# A nanobody against an acyl-homoserine-lactone synthase

A binder at this site has to cover exposed hydrophobic side chains on neighbouring helices while accommodating the charged residues and open loop backbone around them. Burying the greasy surface is attractive, but any polar group buried along with it needs a partner to replace the water it loses.

The target is an acyl-homoserine-lactone synthase from Alphaproteobacteria, and the binder is a 115-residue nanobody. Nothing here comes from experiment: the structures and binding effects are all computational predictions.

Target sequence: MISKENAHLHWDALASMHQLRRKVFRERLGWDVSVVNGLELDQFDLPDAHYLVHYAPDGKVNACTRLLPTTGPYLLADVFSGLVEGTPPRAPDVWESTRFCADQESAPANIAAVLMAGMLEFGLFSGFRAYVSVSDIRMEPIMRRAGWNPKRLGGTIETGTDTAAAEWLEVSLAFLARVRDRAGVPGPVIANLDELPSERVAA

Starting nanobody: QVQLVESGGGLVQAGGSLRLSCAASGFTRRIRSMAWYRQAPGKEREWVAAIALRDGETKYADSVKGRFTISRDNAKNTVYLQMNSLKPEDTAVYYCYVFYRSDYWGQGTQVTVSA

The predicted pose of the binder on its target:
Amino acid sequence: MISKENAHLHWDALASMHQLRRKVFRERLGWDVSVVNGLELDQFDLPDAHYLVHYAPDGKVNACTRLLPTTGPYLLADVFSGLVEGTPPRAPDVWESTRFCADQESAPANIAAVLMAGMLEFGLFSGFRAYVSVSDIRMEPIMRRAGWNPKRLGGTIETGTDTAAAEWLEVSLAFLARVRDRAGVPGPVIANLDELPSERVAA
Amino acid sequence: QVQLVESGGGLVQAGGSLRLSCAASGFTRRIRSMAWYRQAPGKEREWVAAIALRDGETKYADSVKGRFTISRDNAKNTVYLQMNSLKPEDTAVYYCYVFYRSDYWGQGTQVTVSA
């Protein structure tokens, strides 16, 4: 887990993650994204962004997601608000997951479930009640098979060859248990929560 | 020192009831959720029930729905598991669990349900 508080310890991982995002979103998926010096970044790579990263055996990042507070600028509210019936959430205990991706060549078969377990661990640590995500609807059966329970916040939109929806992903110990069981992961997947501040949300 | 202490296990006949307790102490910050797991001999540990301590929302494994009830006493940082209509297949060591910065487990309490 990488944030502005510990980024000075993880510069190589951040660079590797932004290279992974280029490989997945620009090169493999053909998305119209900005690339500078081989790194994929957008307007939501803000100071308060958090990055959950998975390491290959060679120390390179082979899977990631970006986590954003909904109390500032975030993708669903600022770009895809039409996917929500009503007002997009803005709360200190609701965060957004974006840029959820893995290297198909080097990531393990269970990597999506491992990342989801990490999101649940971070959410429980931070006191979140949910994540929101703008996802292709093909991710919904993947999340359900992994043991999570996505709920749509509204309708869909066509985005080239993809169909996007806004998803609500409840954070609970029940979902952490299910996702770990189906991933075959008996223990914590985040190694460094002690590097982060623990008071994000008042109880 | 983070500590979870279970109590209330024992031997009971099928159809009987037990109430488990788990007291949490030594956490420097507010615990937001607590859960029960169980492990039968020769089986993997399985999740049983969870409660969000802020609003009291509960979730249950399908195998225990309608028979088990998780509840809380936030003033004591304690959760309870009321186990009714017990079956021999409920025989296990029951563990209290919190995710805080990592996994925290109690020592476990034995529940034995005789036919």

Numbering is sequential along each chain, with no antibody scheme applied. Mutations are always in the nanobody, and each trial is made on, and compared with, the best design so far.

## Trial 1

Glutamate 57 in CDR2 goes to glutamine, and aspartate 103 in CDR3 to serine. Glu57 sits near the like charge of target Glu170, while Asp103 forms a salt bridge with target Arg180 and rests against Pro188.

The model expects binding to fall sharply, so the starting design stays. No reliable docking emerges. Losing the salt bridge may outweigh any relief from repulsion, though the two mutations cannot be separated.

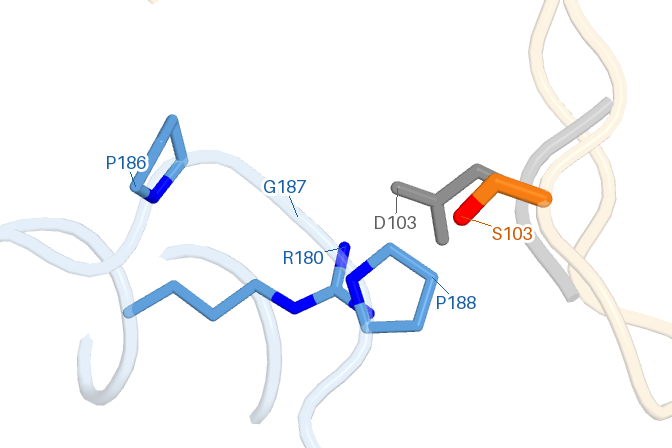
Aspartate 103 to serine, overlaid on the earlier pose near target Arg180 and Pro188, with the old side chain gray, the new one orange and target residues blue. Here and below, any dashes link polar atoms that lie close in one sampled model; the description keeps to bonds found in a majority of the models.

## Trial 2

Alanine 52 in CDR2, which has no steady contact with the target, becomes asparagine.

The prediction classes this mutant as affinity-enhancing, and it becomes the best design so far. Asn52 makes no steady contact either, and the nanobody's Arg29 stops packing against target Ser198. The contacts do not explain the gain.

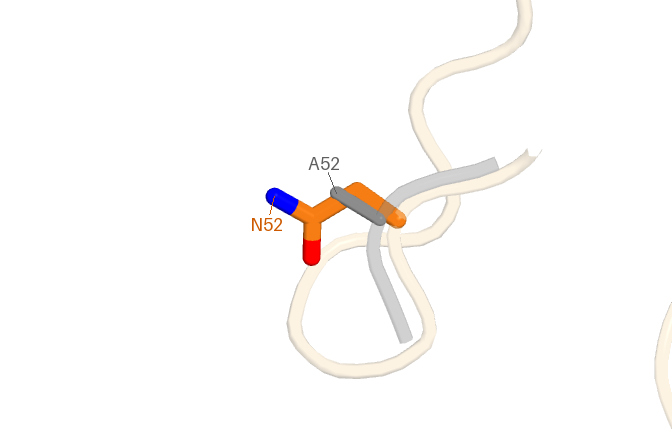
Alanine 52 to asparagine, with no target residue close enough to draw.

## Trial 3

Phenylalanine 99 in CDR3 becomes leucine. Its ring lies against target Glu121, Leu124, Leu176 and Leu193.

The computed call is that binding is far down, and Phe99 stays. Leu99 reaches only Glu121 and Leu124. Elsewhere, the nanobody's Arg101 loses its packing on target Phe125, while Arg29 gains a hydrogen bond to target Ser198. Leucine is probably too small to fill this hydrophobic patch as the ring does.

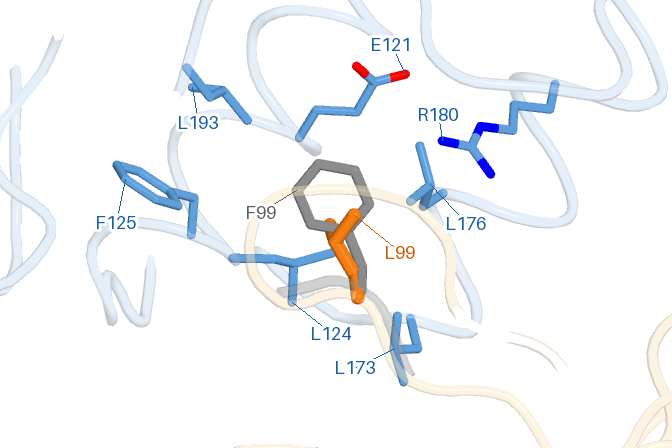
Phenylalanine 99 to leucine, among target Glu121, Leu124, Leu176 and Leu193.

## Trial 4

Methionine 34 in CDR1 goes to tryptophan, and arginine 101 in CDR3 to glutamine. Met34 only grazes target Leu173, whereas Arg101 packs against target Phe125 and hydrogen-bonds to the backbone of Leu193.

With these mutations the nanobody is predicted to bind much less strongly, and neither is kept. Trp34 still only grazes Leu173, and Gln101 retains Phe125 but loses the hydrogen bond. That loss may matter, as may fitting a bulky indole into the nanobody's fold.

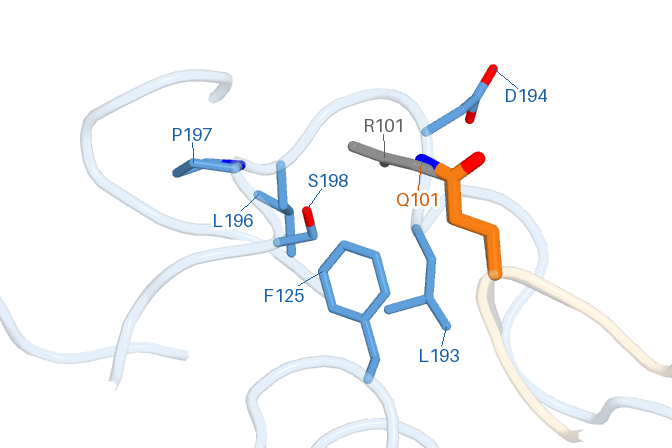
Arginine 101 to glutamine, beside target Phe125 and Leu193.

## Trial 5

Lysine 59 in CDR2 becomes isoleucine. The lysine makes a salt bridge with target Glu170 and packs against Ala174.

The calculations indicate that this strongly disfavors the complex, so Lys59 stays. The model cannot place the mutant with confidence. A short, branched hydrocarbon offers nothing to a carboxylate, which suggests that the ion pair helps anchor this edge.

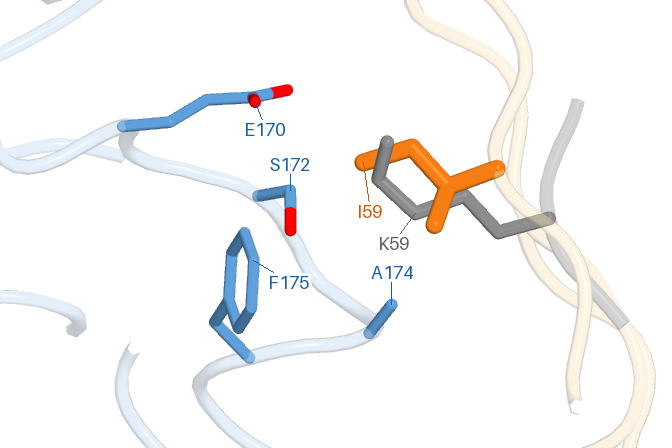
Lysine 59 to isoleucine, near target Glu170, Ala174 and Phe175.

## Trial 6

In CDR2, arginine 54 goes to tyrosine and glutamate 57 to lysine. Arg54 brushes target Asp93, Gly127 and Arg129, and Glu57 lies near target Glu170.

The model suggests that the pair leaves affinity far lower, and both are dropped. Lys57 does form a salt bridge with Glu170, while Tyr54 has no steady contact. Perhaps Arg54 contributes more than its light contacts imply, or a second lysine beside Lys59 is unhelpful. The new ion pair does not ensure a gain.

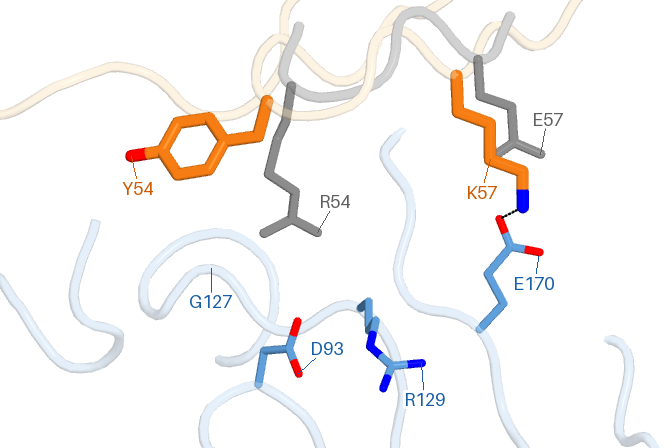
Arginine 54 to tyrosine and glutamate 57 to lysine, with target Asp93, Gly127, Arg129 and Glu170.

## Trial 7

Threonine 58 in CDR2 goes to alanine, and tyrosine 100 in CDR3 to arginine. Thr58 has no steady target contact, and Tyr100 just skims target Phe125.

The model expects binding to rise, and both mutations join Asn52 in the best design so far. Arg100 forms a salt bridge with Glu199 in the target's C-terminal tail, while Ala58 stays clear of the target. The ion pair is the likelier explanation, although neither mutation is tested alone.

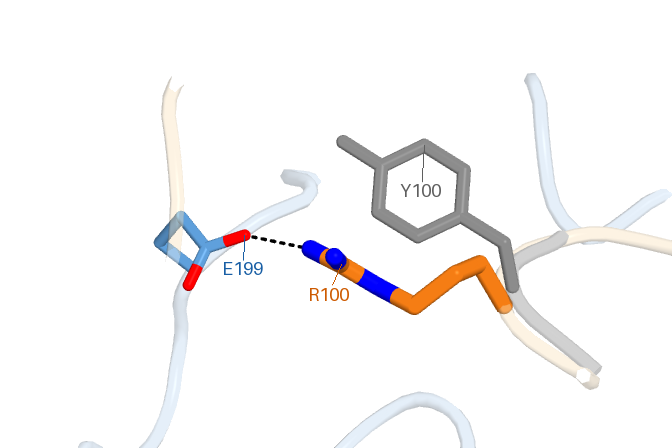
Tyrosine 100 to arginine, with target Glu199.

## Trial 8

Aspartate 103, which pairs with target Arg180 and touches Pro188, becomes tryptophan.

This mutant is predicted to be strongly affinity-reducing, and Asp103 stays. The nanobody adopts a different pose, with Trp103 against target Gln43, Phe44 and Val79. Replacing a small anion with a large neutral ring probably makes the original pose untenable, consistent with the loss of docking in trial 1.

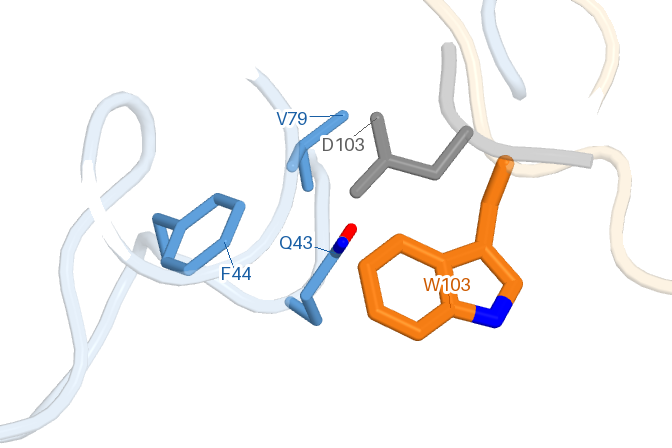
Aspartate 103 to tryptophan, with the old binder overlaid on the new pose near target Gln43, Phe44 and Val79.

## Trial 9

In CDR3, tyrosine 97 goes to aspartate and phenylalanine 99 to tryptophan. Tyr97 packs against target Leu173 and hydrogen-bonds to Arg180, while Phe99 covers target Glu121, Leu124, Leu176 and Leu193.

Predicted binding is steeply down, and neither mutation is carried forward. No dependable pose is found. Aspartate would put a charge beside Leu173 and tryptophan might overfill its patch, so either could be responsible.

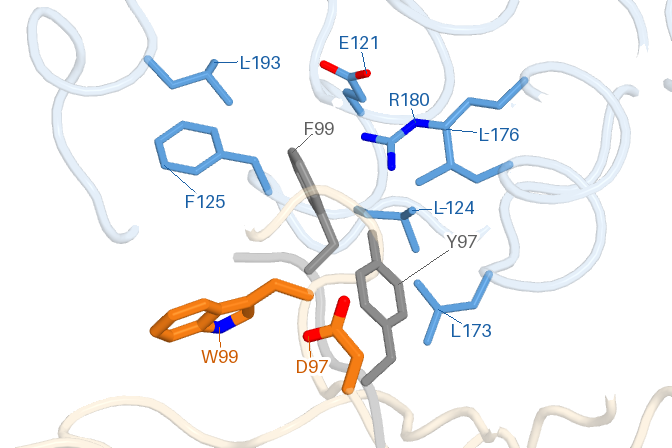
Tyrosine 97 to aspartate and phenylalanine 99 to tryptophan, overlaid on the earlier pose near target Leu124, Leu173, Arg180 and Leu193.

## Trial 10

Arginine 32 in CDR1 goes to lysine, and arginine 101 to glutamine. Arg32 touches target Gly127, pairs with Glu199 and hydrogen-bonds to the Val201 backbone. Arg101 lies against target Phe125 and now bonds to the backbone of both Leu193 and Leu196.

So mutated, the nanobody is expected to bind less strongly, and both arginines stay. Lys32 keeps Gly127 and Glu199, and Gln101 keeps Phe125, but these positions lose their backbone hydrogen bonds. The nanobody's Arg100 also loses its salt bridge. Guanidinium groups, with their reach and multiple donors, seem well suited to holding the target's tail.

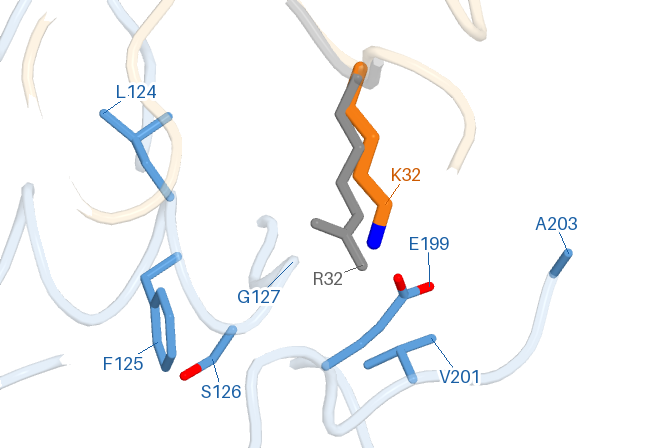
Arginine 32 to lysine, near target Gly127, Glu199 and Val201.

## Trial 11

Glutamate 57, still close to target Glu170, becomes asparagine.

The calculations indicate that this is about neutral for complex formation, and it is not adopted. Asn57 makes only glancing contact with Glu170. The like-charge pairing apparently costs little, perhaps because neighbouring Lys59 offsets it.

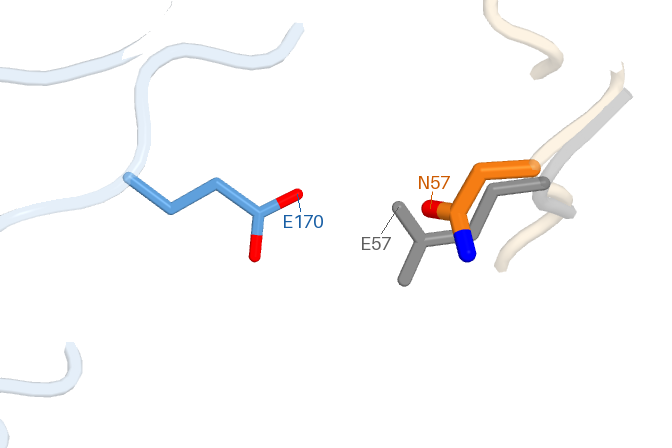
Glutamate 57 to asparagine, beside target Glu170.

## Trial 12

Arginine 101 becomes valine. The arginine packs against target Phe125 and hydrogen-bonds to the backbone of Leu193 and Leu196.

The model suggests that this leaves affinity lower, so Arg101 stays. Val101 packs against Phe125, Leu193 and Asp194 but cannot offer side-chain hydrogen bonds. The nanobody's Arg100 gains a bond to the Phe125 backbone, and its Arg29 shifts its packing from target Glu199 to Ser198. This single mutation suggests that extra packing does not replace arginine's polar contacts.

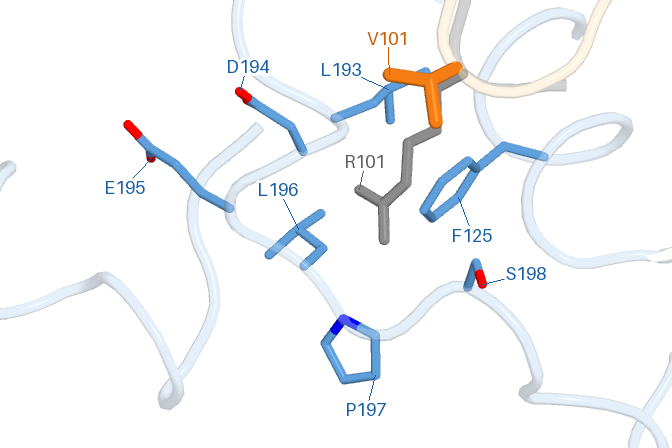
Arginine 101 to valine, with target Phe125, Leu193, Asp194 and Leu196.

## Trial 13

Alanine 35 in CDR1 goes to glutamate, and arginine 101 to asparagine. Ala35 sits against target Leu173, while Arg101 holds target Phe125 and the backbone of Leu193 and Leu196.

The model expects binding to fall a long way, and both are discarded. There is no trustworthy pose to inspect. A carboxylate pressed against Leu173 would be costly, and asparagine is probably too short to make arginine's bonds.

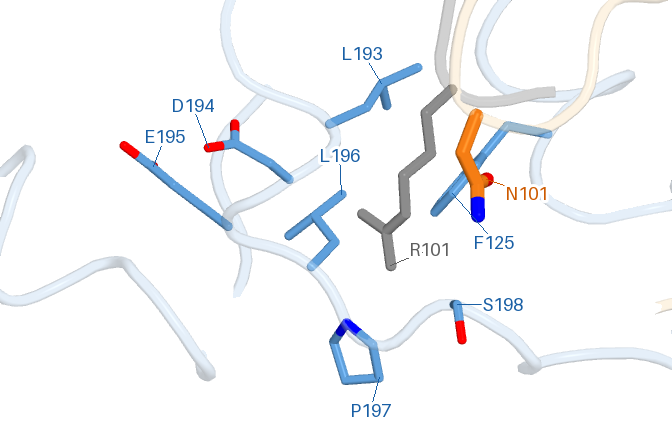
Arginine 101 to asparagine, overlaid on the earlier pose near target Phe125, Leu193 and Leu196.

## Trial 14

Alanine 35 goes to glycine, and lysine 59 to arginine. Ala35 touches target Leu173, and Lys59 pairs with target Glu170 while lying along Ala174 and Phe175.

The prediction classes this mutant as strongly affinity-reducing, and it is set aside. Gly35 hardly reaches Leu173. Arg59 keeps the salt bridge and Ala174 but loses Phe175, and the nanobody's Arg100 lets go of target Glu199. Poorer packing at either position could explain why conserving the charge is not enough.

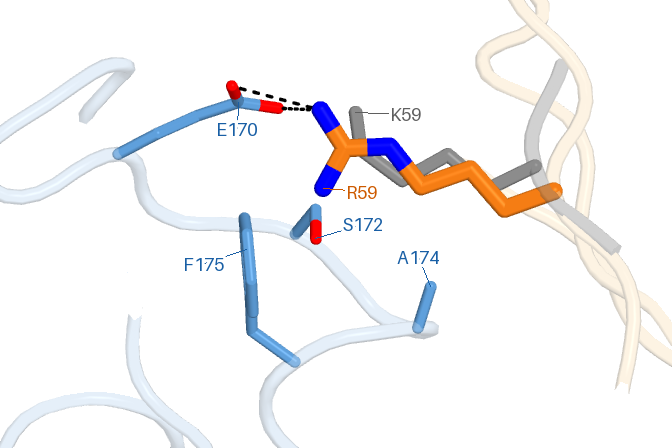
Lysine 59 to arginine, with target Glu170, Ala174 and Phe175.

## Trial 15

Phenylalanine 99 goes to tyrosine, and arginine 101 to leucine. Phe99 packs against target Glu121, Leu124, Leu176 and Leu193, and Arg101 engages target Phe125 and the backbone of Leu193 and Leu196.

The computed call is that binding is far down, so neither is kept. Tyr99 hydrogen-bonds to Glu121 and packs against Glu121, Leu124 and Phe125, leaving Leu176 and Leu193. Leu101 touches Phe125 and Leu193 without hydrogen bonding. The nanobody's Ala35 and Ala50 also lose their packing on target Leu173 and Ala174, respectively, suggesting that the pair unseats the wider interface.

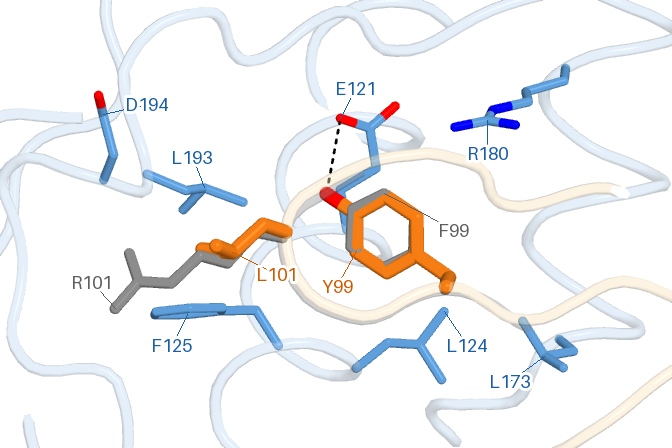
Phenylalanine 99 to tyrosine and arginine 101 to leucine, among target Glu121, Leu124, Phe125 and Leu193.

## Trial 16

Serine 33 in CDR1 goes to glutamine, and glutamate 57 to aspartate. Ser33 touches only target Leu173, and Glu57 lies near target Glu170.

With these mutations the nanobody is predicted to bind more strongly, and both are carried forward. Gln33 packs against target Leu124, Ser172 and Leu173 and hydrogen-bonds to the backbone of Val171 and Leu173. Asp57 remains a like charge near Glu170. The longer amide's new contacts are the more plausible source of the gain, though no variant isolates it.

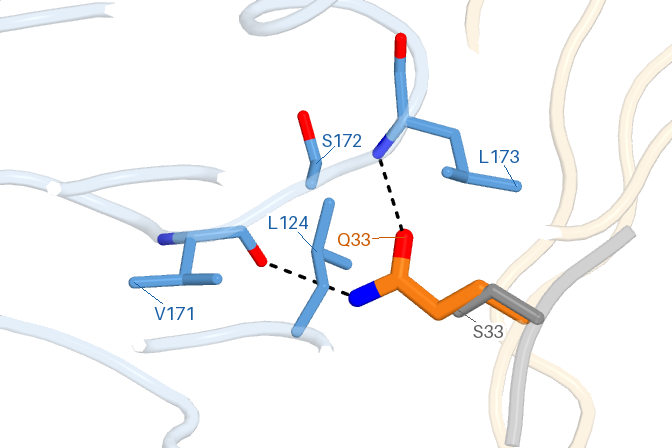
Serine 33 to glutamine, with target Leu124, Val171, Ser172 and Leu173.

## The final design

The best design overall carries Gln33, Asn52, Asp57, Ala58 and Arg100. It is predicted to bind far better than the starting nanobody, with a confidently modelled interface.

Final nanobody: QVQLVESGGGLVQAGGSLRLSCAASGFTRRIRQMAWYRQAPGKEREWVAAINLRDGDAKYADSVKGRFTISRDNAKNTVYLQMNSLKPEDTAVYYCYVFRRSDYWGQGTQVTVSA

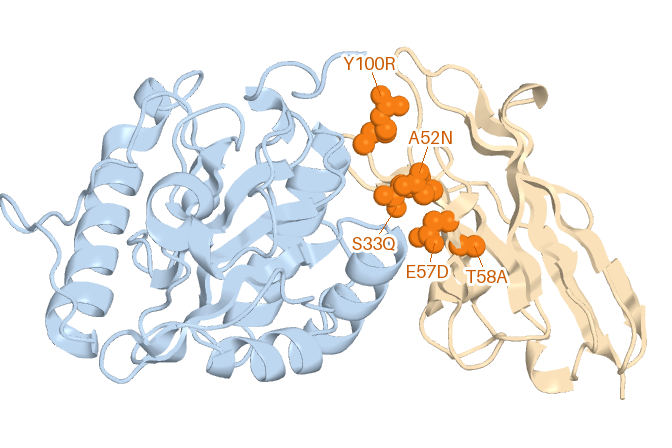
The final complex, with the target pale blue, the nanobody pale orange and side chains that differ from the start as orange spheres.

## What this target wants from a binder

At the centre, the predictions favor close hydrophobic packing: Phe99 against target Leu124 and Leu193, Tyr97 and small Ala35 against Leu173, and framework Trp47 over Ala174 and Ala177. Gln33 appears to suit this region by combining packing with backbone hydrogen bonds.

Around that centre, they favor Lys59 opposite target Glu170, Asp103 opposite Arg180, and arginines along the target's tail. Arg32 and Arg100 pair with Glu199, while Arg101 bonds to the backbone of Leu193 and Leu196. Position 57 tolerates a neutral amide or an acid, and the predicted benefit of Asn52 remains unexplained.

The predictions argue most directly against leucine at 99, valine at 101, and hydrophobic replacements for the charges at 59 and 103. With less certainty, since the mutations came in pairs, they also discourage other aromatics at 99, glycine at 35, and acids at 35 or 97 beside target Leu173.